The target is a bacterial DUF3368 domain-containing protein.

Target sequence: MGVHRRVIGSPLCPSAWPSPHRLGRIAVLAKKSGLIPSIRPPLKSMLEAGVHLSNDLILAALREAGEGTEL

Starting nanobody binder, numbered sequentially along the chain: QVQLQESGGGLVQAGGSLRLSCAASGGTSNIAFMAWFRQAPGKAREFAAGIFIGPGYPDYEDSVKGRFTISRDNAKNTMYLQMNSLKPEDTAVYYCAALTYDDDDDDDPEYYDVYWGKGTQVTVSS

This is the structural model for those sequences.
Amino acid sequence: MGVHRRVIGSPLCPSAWPSPHRLGRIAVLAKKSGLIPSIRPPLKSMLEAGVHLSNDLILAALREAGEGTEL
Amino acid sequence: QVQLQESGGGLVQAGGSLRLSCAASGGTSNIAFMAWFRQAPGKAREFAAGIFIGPGYPDYEDSVKGRFTISRDNAKNTMYLQMNSLKPEDTAVYYCAALTYDDDDDDDPEYYDVYWGKGTQVTVSS
Repeated sequence: MGVHRRVIGSPLCPSAWPSPHRLGRIAVLAKKSGLIPSIRPPLKSMLEAGVHLSNDLILAALREAGEGTEL
Repeated sequence: QVQLQESGGGLVQAGGSLRLSCAASGGTSNIAFMAWFRQAPGKAREFAAGIFIGPGYPDYEDSVKGRFTISRDNAKNTMYLQMNSLKPEDTAVYYCAALTYDDDDDDDPEYYDVYWGKGTQVTVSS
């Protein structure tokens, strides 16, 4: 049986606004799946739109995507 | 499982416009990202445009930026690519792709899959 998404303890709106962590994960997975050539442009666009991407989150995403931080 | 069906391809004169559609169907609302790829004759399939589902942050390959616009109608589960100022080098088969993403709350394993459409031909004559 596959693993299924659960929302526990959250008054979660079905999000028009995914969390910054979820957005970073989607960008990394899109890159690893070959669906975007780099995560940097979408991360930059998210920052410019006011998404609160911490420096630690950005660096972790870049490293996992194999980009730009001496991976 | 997600099925993707492209439409809107065809023959158009240089300088013209086309609008591609990609209708998503099947059993999941876990689609997190969708993209258009294109494959010109004798070349590798390459990213053209993508969009994050929900907030709608678009991403474009440099050669199409300013000419192509990606958008999505959430109510219809349909992604669009408006292609303006078409050039002969835009001639390609255009493919729709979707990433599904299922993040369990406290589990470390993340589940994701990628689905592809069958493609639609765009031919731009000079």

Nothing here rests on measurement; every structure and every effect on binding is a computed prediction.

Trial 1. Computed for Y57F: tighter binding to the target. In the binder's CDR2 loop, Y57 lies against target L23, M46, A49 and V51. F57 keeps these neighbors and adds target W17. The substitution removes only a hydroxyl, which probably lets the ring settle more comfortably into this nonpolar patch. The Y57F variant becomes the working design.

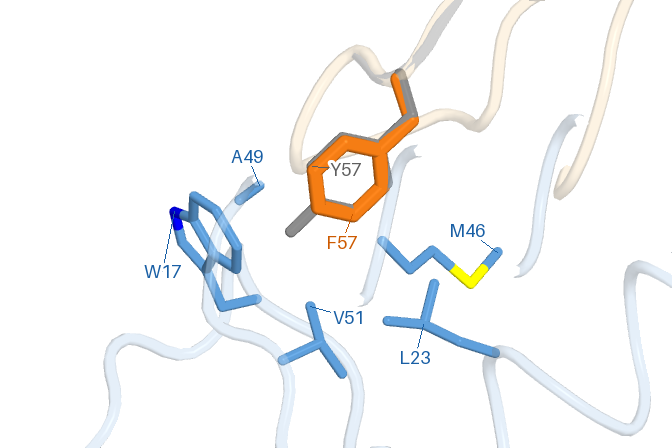
Y57F beside target W17, L23, M46, A49 and V51, with the old side chain gray, the new one orange and target residues blue. Only one of the repeated predictions is pictured each time, with dashes for its possible hydrogen bonds; only those that persist from model to model count as bonds in the text.

Trial 2. Carrying D106L, the binder is predicted to hold the target far more weakly than the working design does. D106, in CDR3, only grazes target H21. L106 rests on target R22 and makes a backbone hydrogen bond to target R25, while binder Y101 loses contact with R25. Removing a negative charge near these arginines may cost more than the new contacts return. D106 stays.

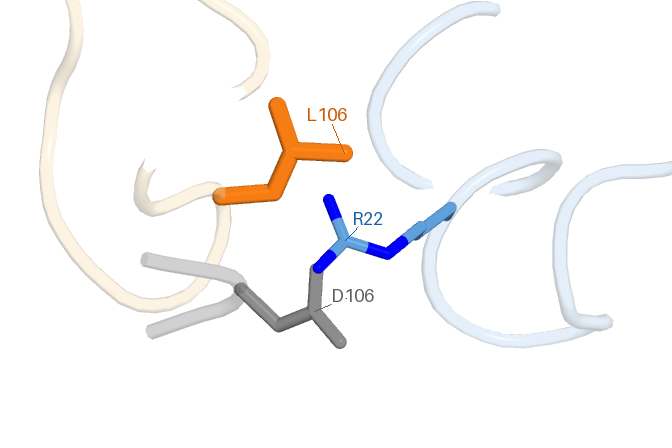
D106L beside target R22.

Trial 3. Relative to the working design, S29D/P109S makes the modelled interaction stronger. Neither binder position, 29 in CDR1 or 109 in CDR3, has a lasting contact with the target before or after. Elsewhere, binder F57 loses target L23 and binder Y101 loses target R25, so the contacts do not explain the gain. Neither substitution can be credited alone, and both enter the working design.

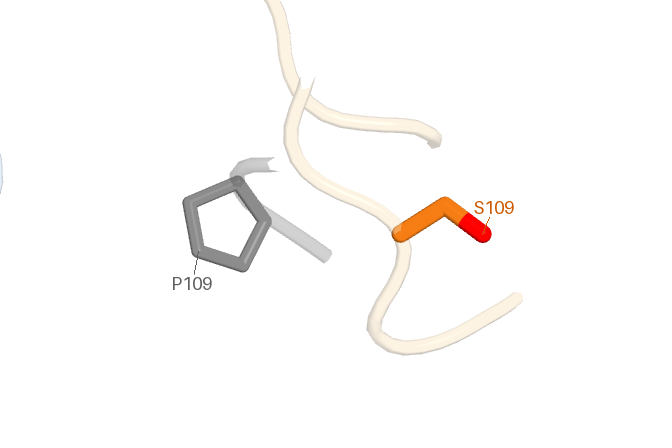
P109S, with the old binder laid onto the new pose and no target residue near enough to draw.

Trial 4. Computed for P55N/V114D: far weaker binding, with no reliable placement of the binder. In the working design, P55 meets target W17 and P18, and V114 meets target L35. Both substitutions bring polar groups to nonpolar contacts, and an aspartate would be costly to shield from water. Either could be responsible, and neither is kept.

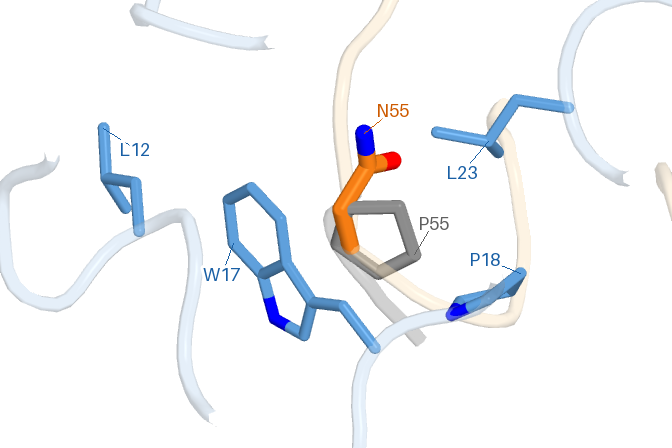
P55N laid onto the earlier design's pose, near target L12, W17, P18 and L23.

Trial 5. Carrying F52V/Y112F, the binder forms a predicted interaction far weaker than that of the working design. Binder F52 spans target I26, A27, P42 and M46, bridging two helices, whereas the shorter V52 only brushes target L23. Binder position 112 stays on target L29 with either ring. The lost bridge is the likelier cause, though the pairing leaves that unproven. Both are dropped.

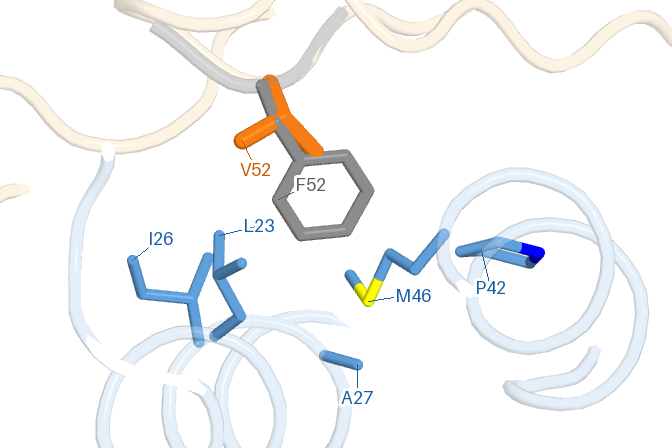
F52V among target L23, I26, A27, P42 and M46.

Trial 6. Relative to the working design, F57P/Y101V makes the computed interaction much weaker. Binder position 57 trades target W17, M46, A49 and V51 for S45 alone. Binder V101 keeps target L29 but loses I26 and R22, including the backbone hydrogen bond to R22. Other contacts shift too, with binder F47 leaving target I36. Losing both rings, perhaps with backbone strain from the proline, plausibly loosens the fit. The pair is set aside.

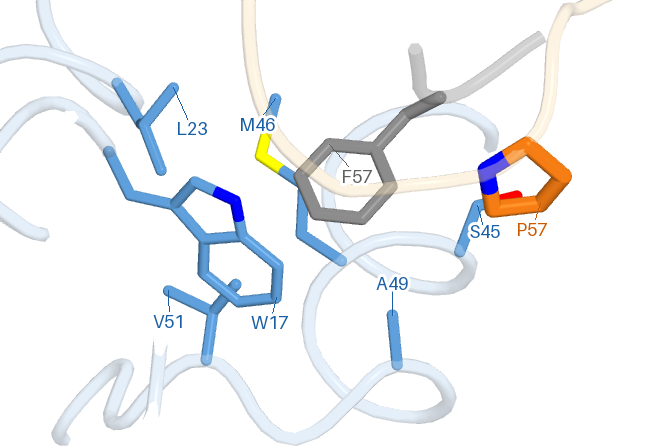
F57P with target W17, L23, S45, M46, A49 and V51.

Trial 7. Computed for Y111D: essentially unaltered binding to the target. Neither tyrosine nor aspartate at this CDR3 position touches the target consistently, which probably explains why so large a chemical change matters so little. Binder Y101 regains target R25 without evident benefit. The working design retains Y111.

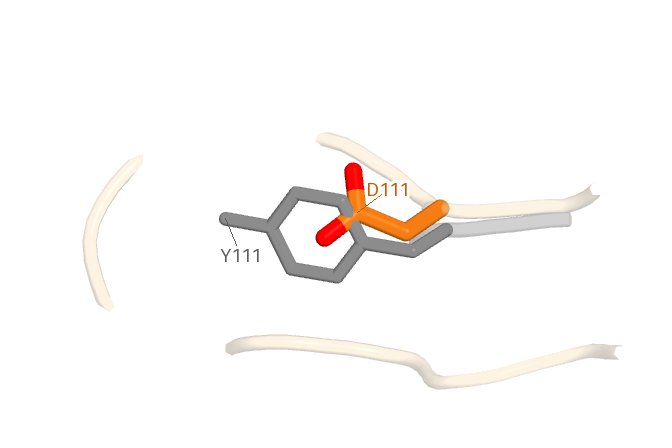
Y111D, with no target residue close enough to be drawn.

Trial 8. Carrying D102T, the binder forms a modelled interaction that roughly matches that of the working design. Aspartate and threonine alike only skim target R22. The charge at binder position 102 therefore seems dispensable, perhaps because neighboring D103 already supplies the salt bridge to that arginine. The substitution is not adopted.

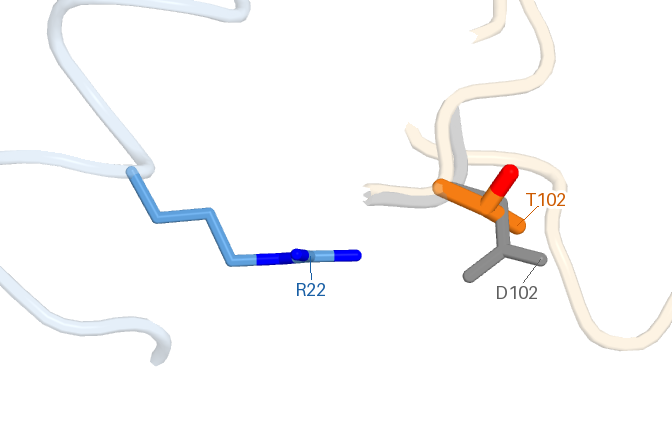
D102T next to target R22.

Trial 9. Relative to the working design, P58I/Y101V makes the predicted interaction neither clearly stronger nor weaker. Binder position 58 remains at the fringe of target S45, which binder F57 now also touches. V101 gives up the tyrosine's packing against target R22 and I26, but keeps L29 and the backbone hydrogen bond to R22. The ring appears expendable here, suggesting that the loss in trial 6 involves F57P, alone or in combination. Neither substitution is carried forward.

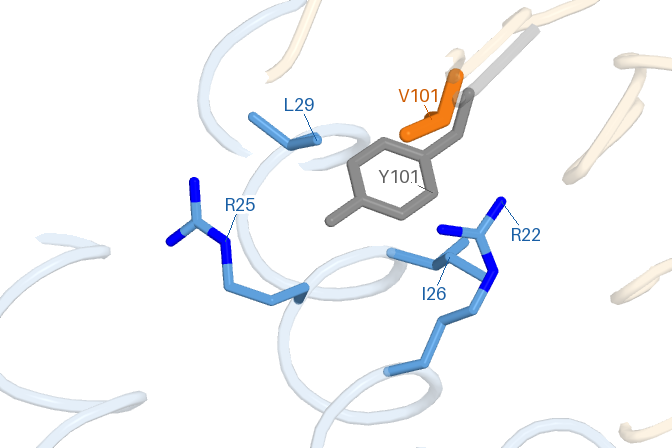
Y101V with target R22, R25, I26 and L29.

Trial 10. Computed for F57R/V114H: binding about equal to that of the working design. Binder R57 leaves the phenylalanine's nonpolar patch, lies along target S45 with a backbone hydrogen bond to it, and forms a salt bridge with target E48. Binder position 114 moves from target L35 to S33. Binder P55 picks up target L23 and V51, while binder D59 loses target P42. The gains may offset the losses, and the working design stands.

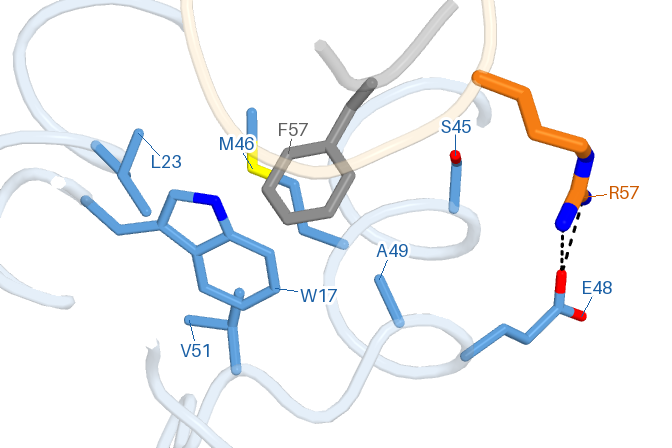
F57R with target residues including W17, S45, M46, E48 and V51.

Trial 11. Carrying D59E/L99F, the binder is predicted to bind far more weakly than the working design, and its position on the target is uncertain. Before the change, binder D59 rests on target P42, and binder L99 on target L29 and A30. Both replacements are larger, so crowding is a reasonable guess, but its source cannot be assigned. Both are discarded.

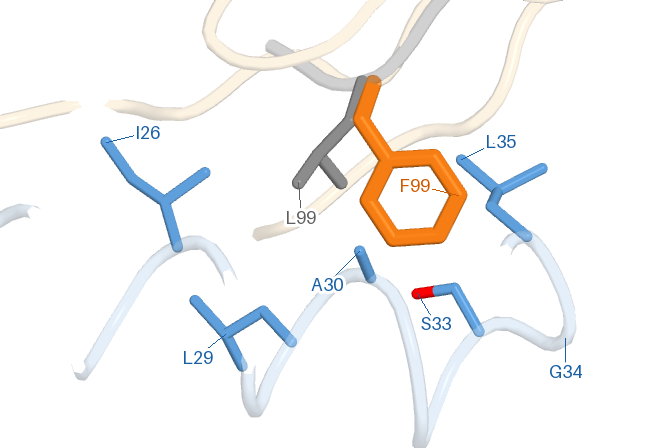
L99F laid onto the earlier design's pose, among target I26, L29, A30, S33, G34 and L35.

Trial 12. Relative to the working design, A32I/F57V makes the modelled interaction weaker. Binder position 32, in CDR1, touches target I26 either way, but binder Y101 loses its own contact with I26. V57 reaches target S45 and M46 and gives up W17, A49 and V51. Valine may cover too little of that patch, or isoleucine may displace Y101. The working design is unchanged.

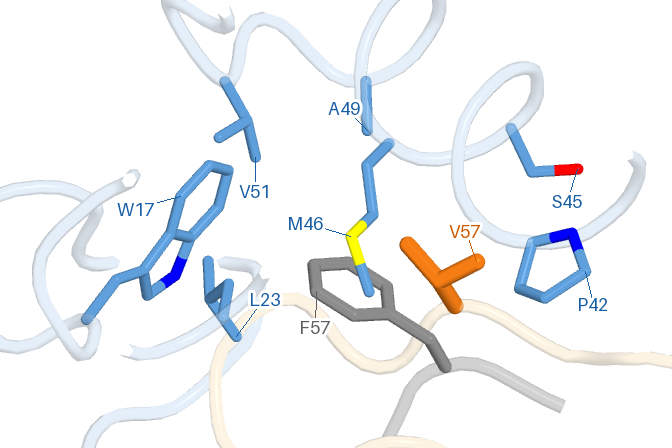
F57V with target residues including W17, S45, M46, A49 and V51.

Trial 13. Computed for F57Y/V114I: weaker binding than the working design. With its hydroxyl restored, binder residue 57 keeps target M46, A49 and V51 but loses W17. Binder I114 holds target L35 and adds S33. The result mirrors trial 1, which points to the tyrosine, although a contribution from I114 cannot be excluded. Neither is retained.

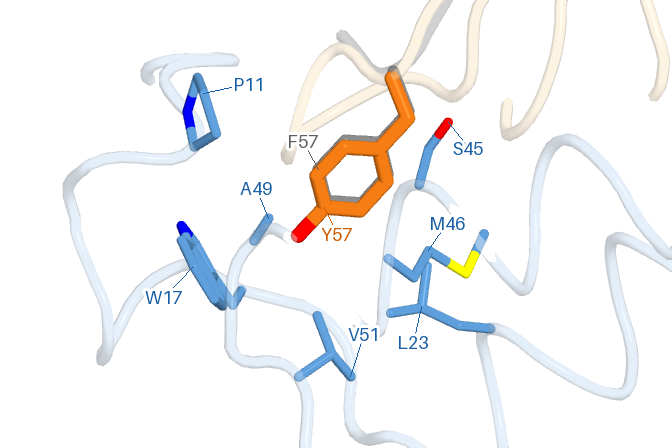
F57Y with target residues including W17, L23, M46, A49 and V51.

Trial 14. Carrying L99R/D103N, the binder forms a computed interaction far weaker than that of the working design, and no trustworthy bound arrangement emerges. Arginine puts a long, charged side chain where leucine meets target L29 and A30. Asparagine removes the charge that binder D103 pairs with target R22. Either could do the damage, and both are rejected.

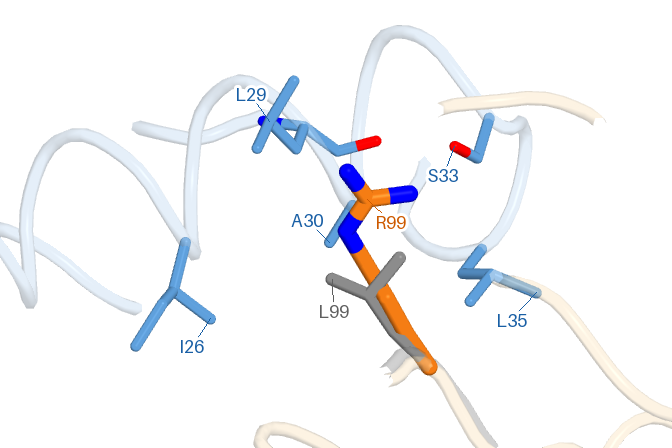
L99R laid onto the earlier design's pose, near target I26, L29, A30, S33 and L35.

Trial 15. Relative to the working design, F33W makes the predicted interaction far weaker. In CDR1, tryptophan touches the same target residues as phenylalanine: A30, L35 and I36. Nearby, binder D59 loses target P42 and binder F52 gains target L23. These modest shifts do not account for so large a loss, though the bulkier ring may wedge a snug interface out of register. F33 stays.

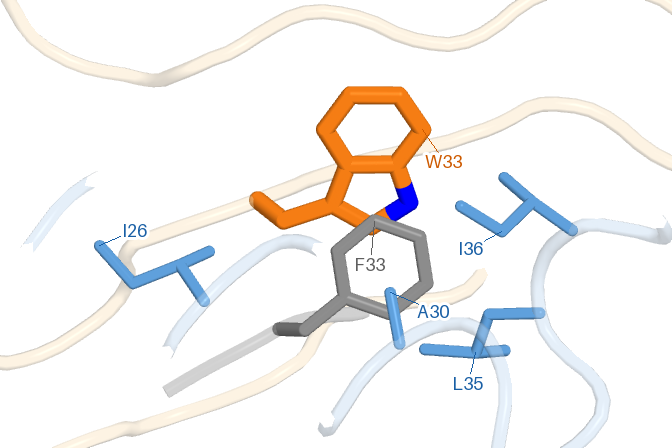
F33W against target I26, A30, L35 and I36.

Trial 16. Computed for Y112N: practically unaltered binding to the target. The smaller, polar asparagine still reaches target L29, as the tyrosine does, and binder Y101 regains target R25. This CDR3 contact apparently does not require an aromatic ring. With no clear gain, the working design keeps Y112.

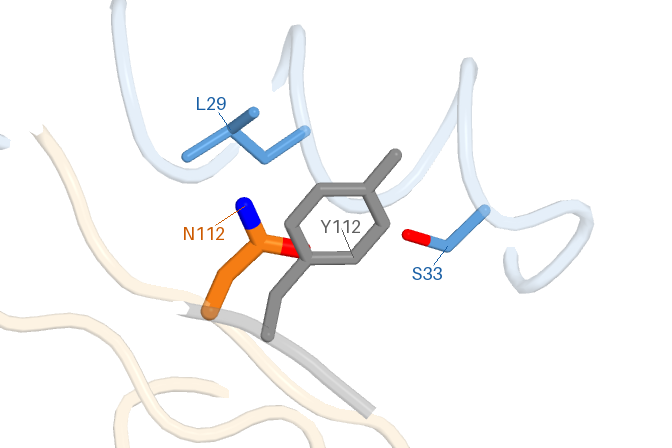
Y112N beside target L29 and S33.

Trial 17. Carrying F52N, the binder is expected to bind far more weakly than the working design and cannot be placed on the target with confidence. A small polar amide replaces the ring that covers target I26, A27, P42 and M46. This single substitution isolates binder position 52 and supports the inference from trial 5 that the site needs a large nonpolar group. F52 is retained.

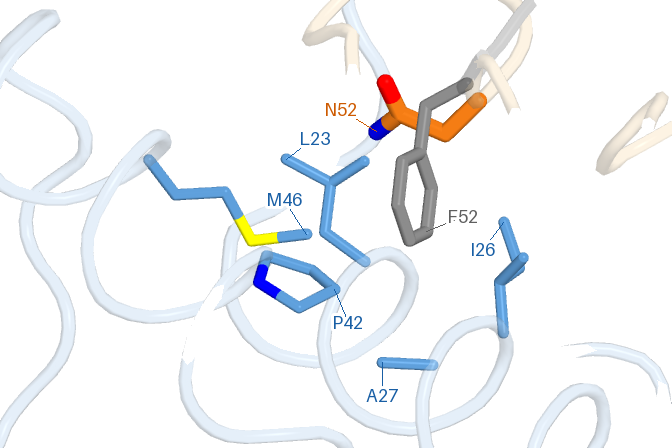
F52N laid onto the earlier design's pose, among target L23, I26, A27, P42 and M46.

Trial 18. Relative to the working design, L99H makes the modelled interaction much weaker. Histidine keeps the leucine's contacts with target L29 and A30 and even adds L35, but it brings a flat, polar ring to a nonpolar surface. Together with the paired substitutions in trials 11 and 14, this suggests that both the shape and the hydrophobicity of leucine matter. L99 remains.

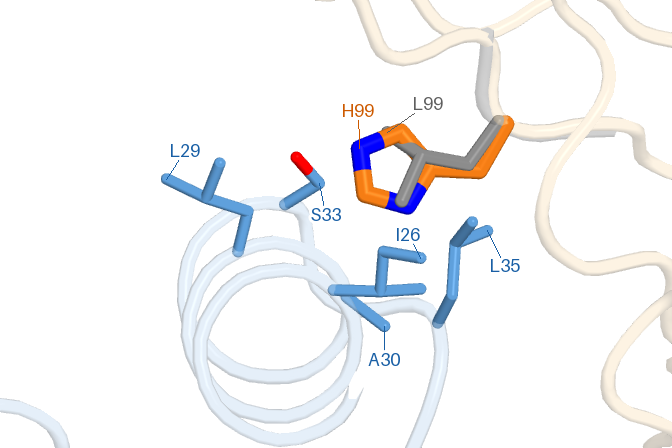
L99H with target I26, L29, A30, S33 and L35.

Trial 19. Computed for F57I/V114W: binding about level with that of the working design. Binder I57 keeps target M46 and A49, adds S45, and loses W17 and V51. Binder W114 touches target S33 in place of L35. Meanwhile binder L99 takes up target L35 and binder P55 reaches target L23, so neighbors may compensate for what is lost. The pair is not carried forward.

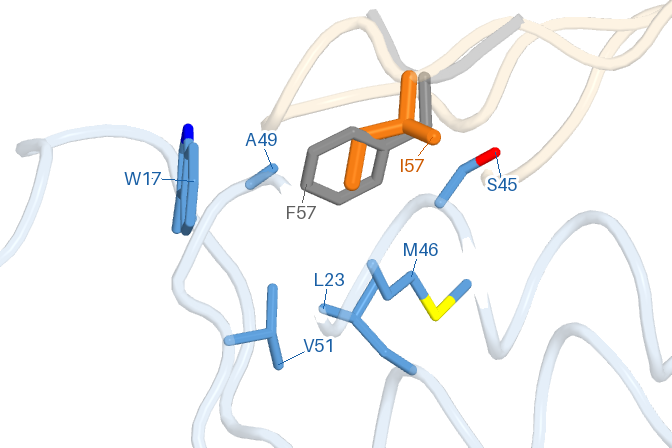
F57I with target W17, L23, S45, M46, A49 and V51.

The best design overall is the working design from trial 3, carrying S29D/Y57F/P109S. It is predicted to bind far better than the starting nanobody, and its interface is modelled with confidence.

Final sequence: QVQLQESGGGLVQAGGSLRLSCAASGGTDNIAFMAWFRQAPGKAREFAAGIFIGPGFPDYEDSVKGRFTISRDNAKNTMYLQMNSLKPEDTAVYYCAALTYDDDDDDDSEYYDVYWGKGTQVTVSS

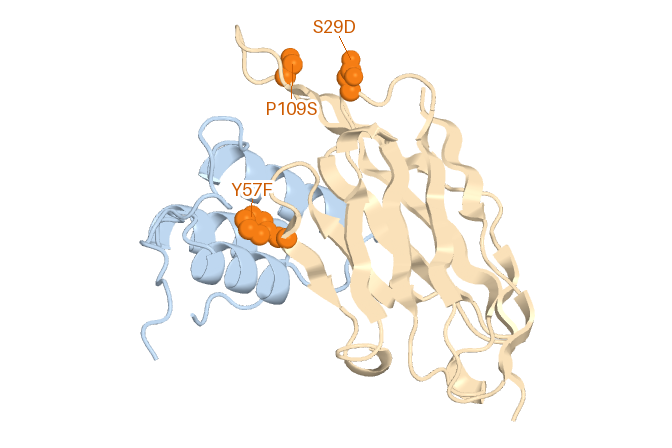
The whole final complex, with the target pale blue, the binder pale orange and the side chains that differ from the start as orange spheres.

The predictions favor a binder that covers this target's nonpolar helices and adjoining loop with closely fitted hydrophobic side chains. Single substitutions mark three binder positions as central: F52 across target I26, A27, P42 and M46; F33 against target A30, L35 and I36; and L99 on target L29 and A30. Binder framework residues F37, F47 and W116 extend this cover over target L35 to P37, though they are not varied. At binder position 57, phenylalanine is favored over tyrosine, while arginine and isoleucine break even alongside substitutions at 114.

Near target R22 and R25, the predictions favor keeping D106 in an acidic CDR3, where D103 and E110 form salt bridges whose separate value is untested. Binder D29 and S109 are favored as a pair despite making no lasting contact, and positions 102, 111 and 112 each tolerate a quite different residue. The changes to avoid are a small or polar side chain at 52, tryptophan at 33, leucine at 106, and histidine, or probably any ring or charge, at 99. Proline at 57 and aspartate at 114 are also suspect, though both appear only in pairs. At the center of this interface, the predictions reward a side chain of matching size and polarity more than one that simply touches more of the target.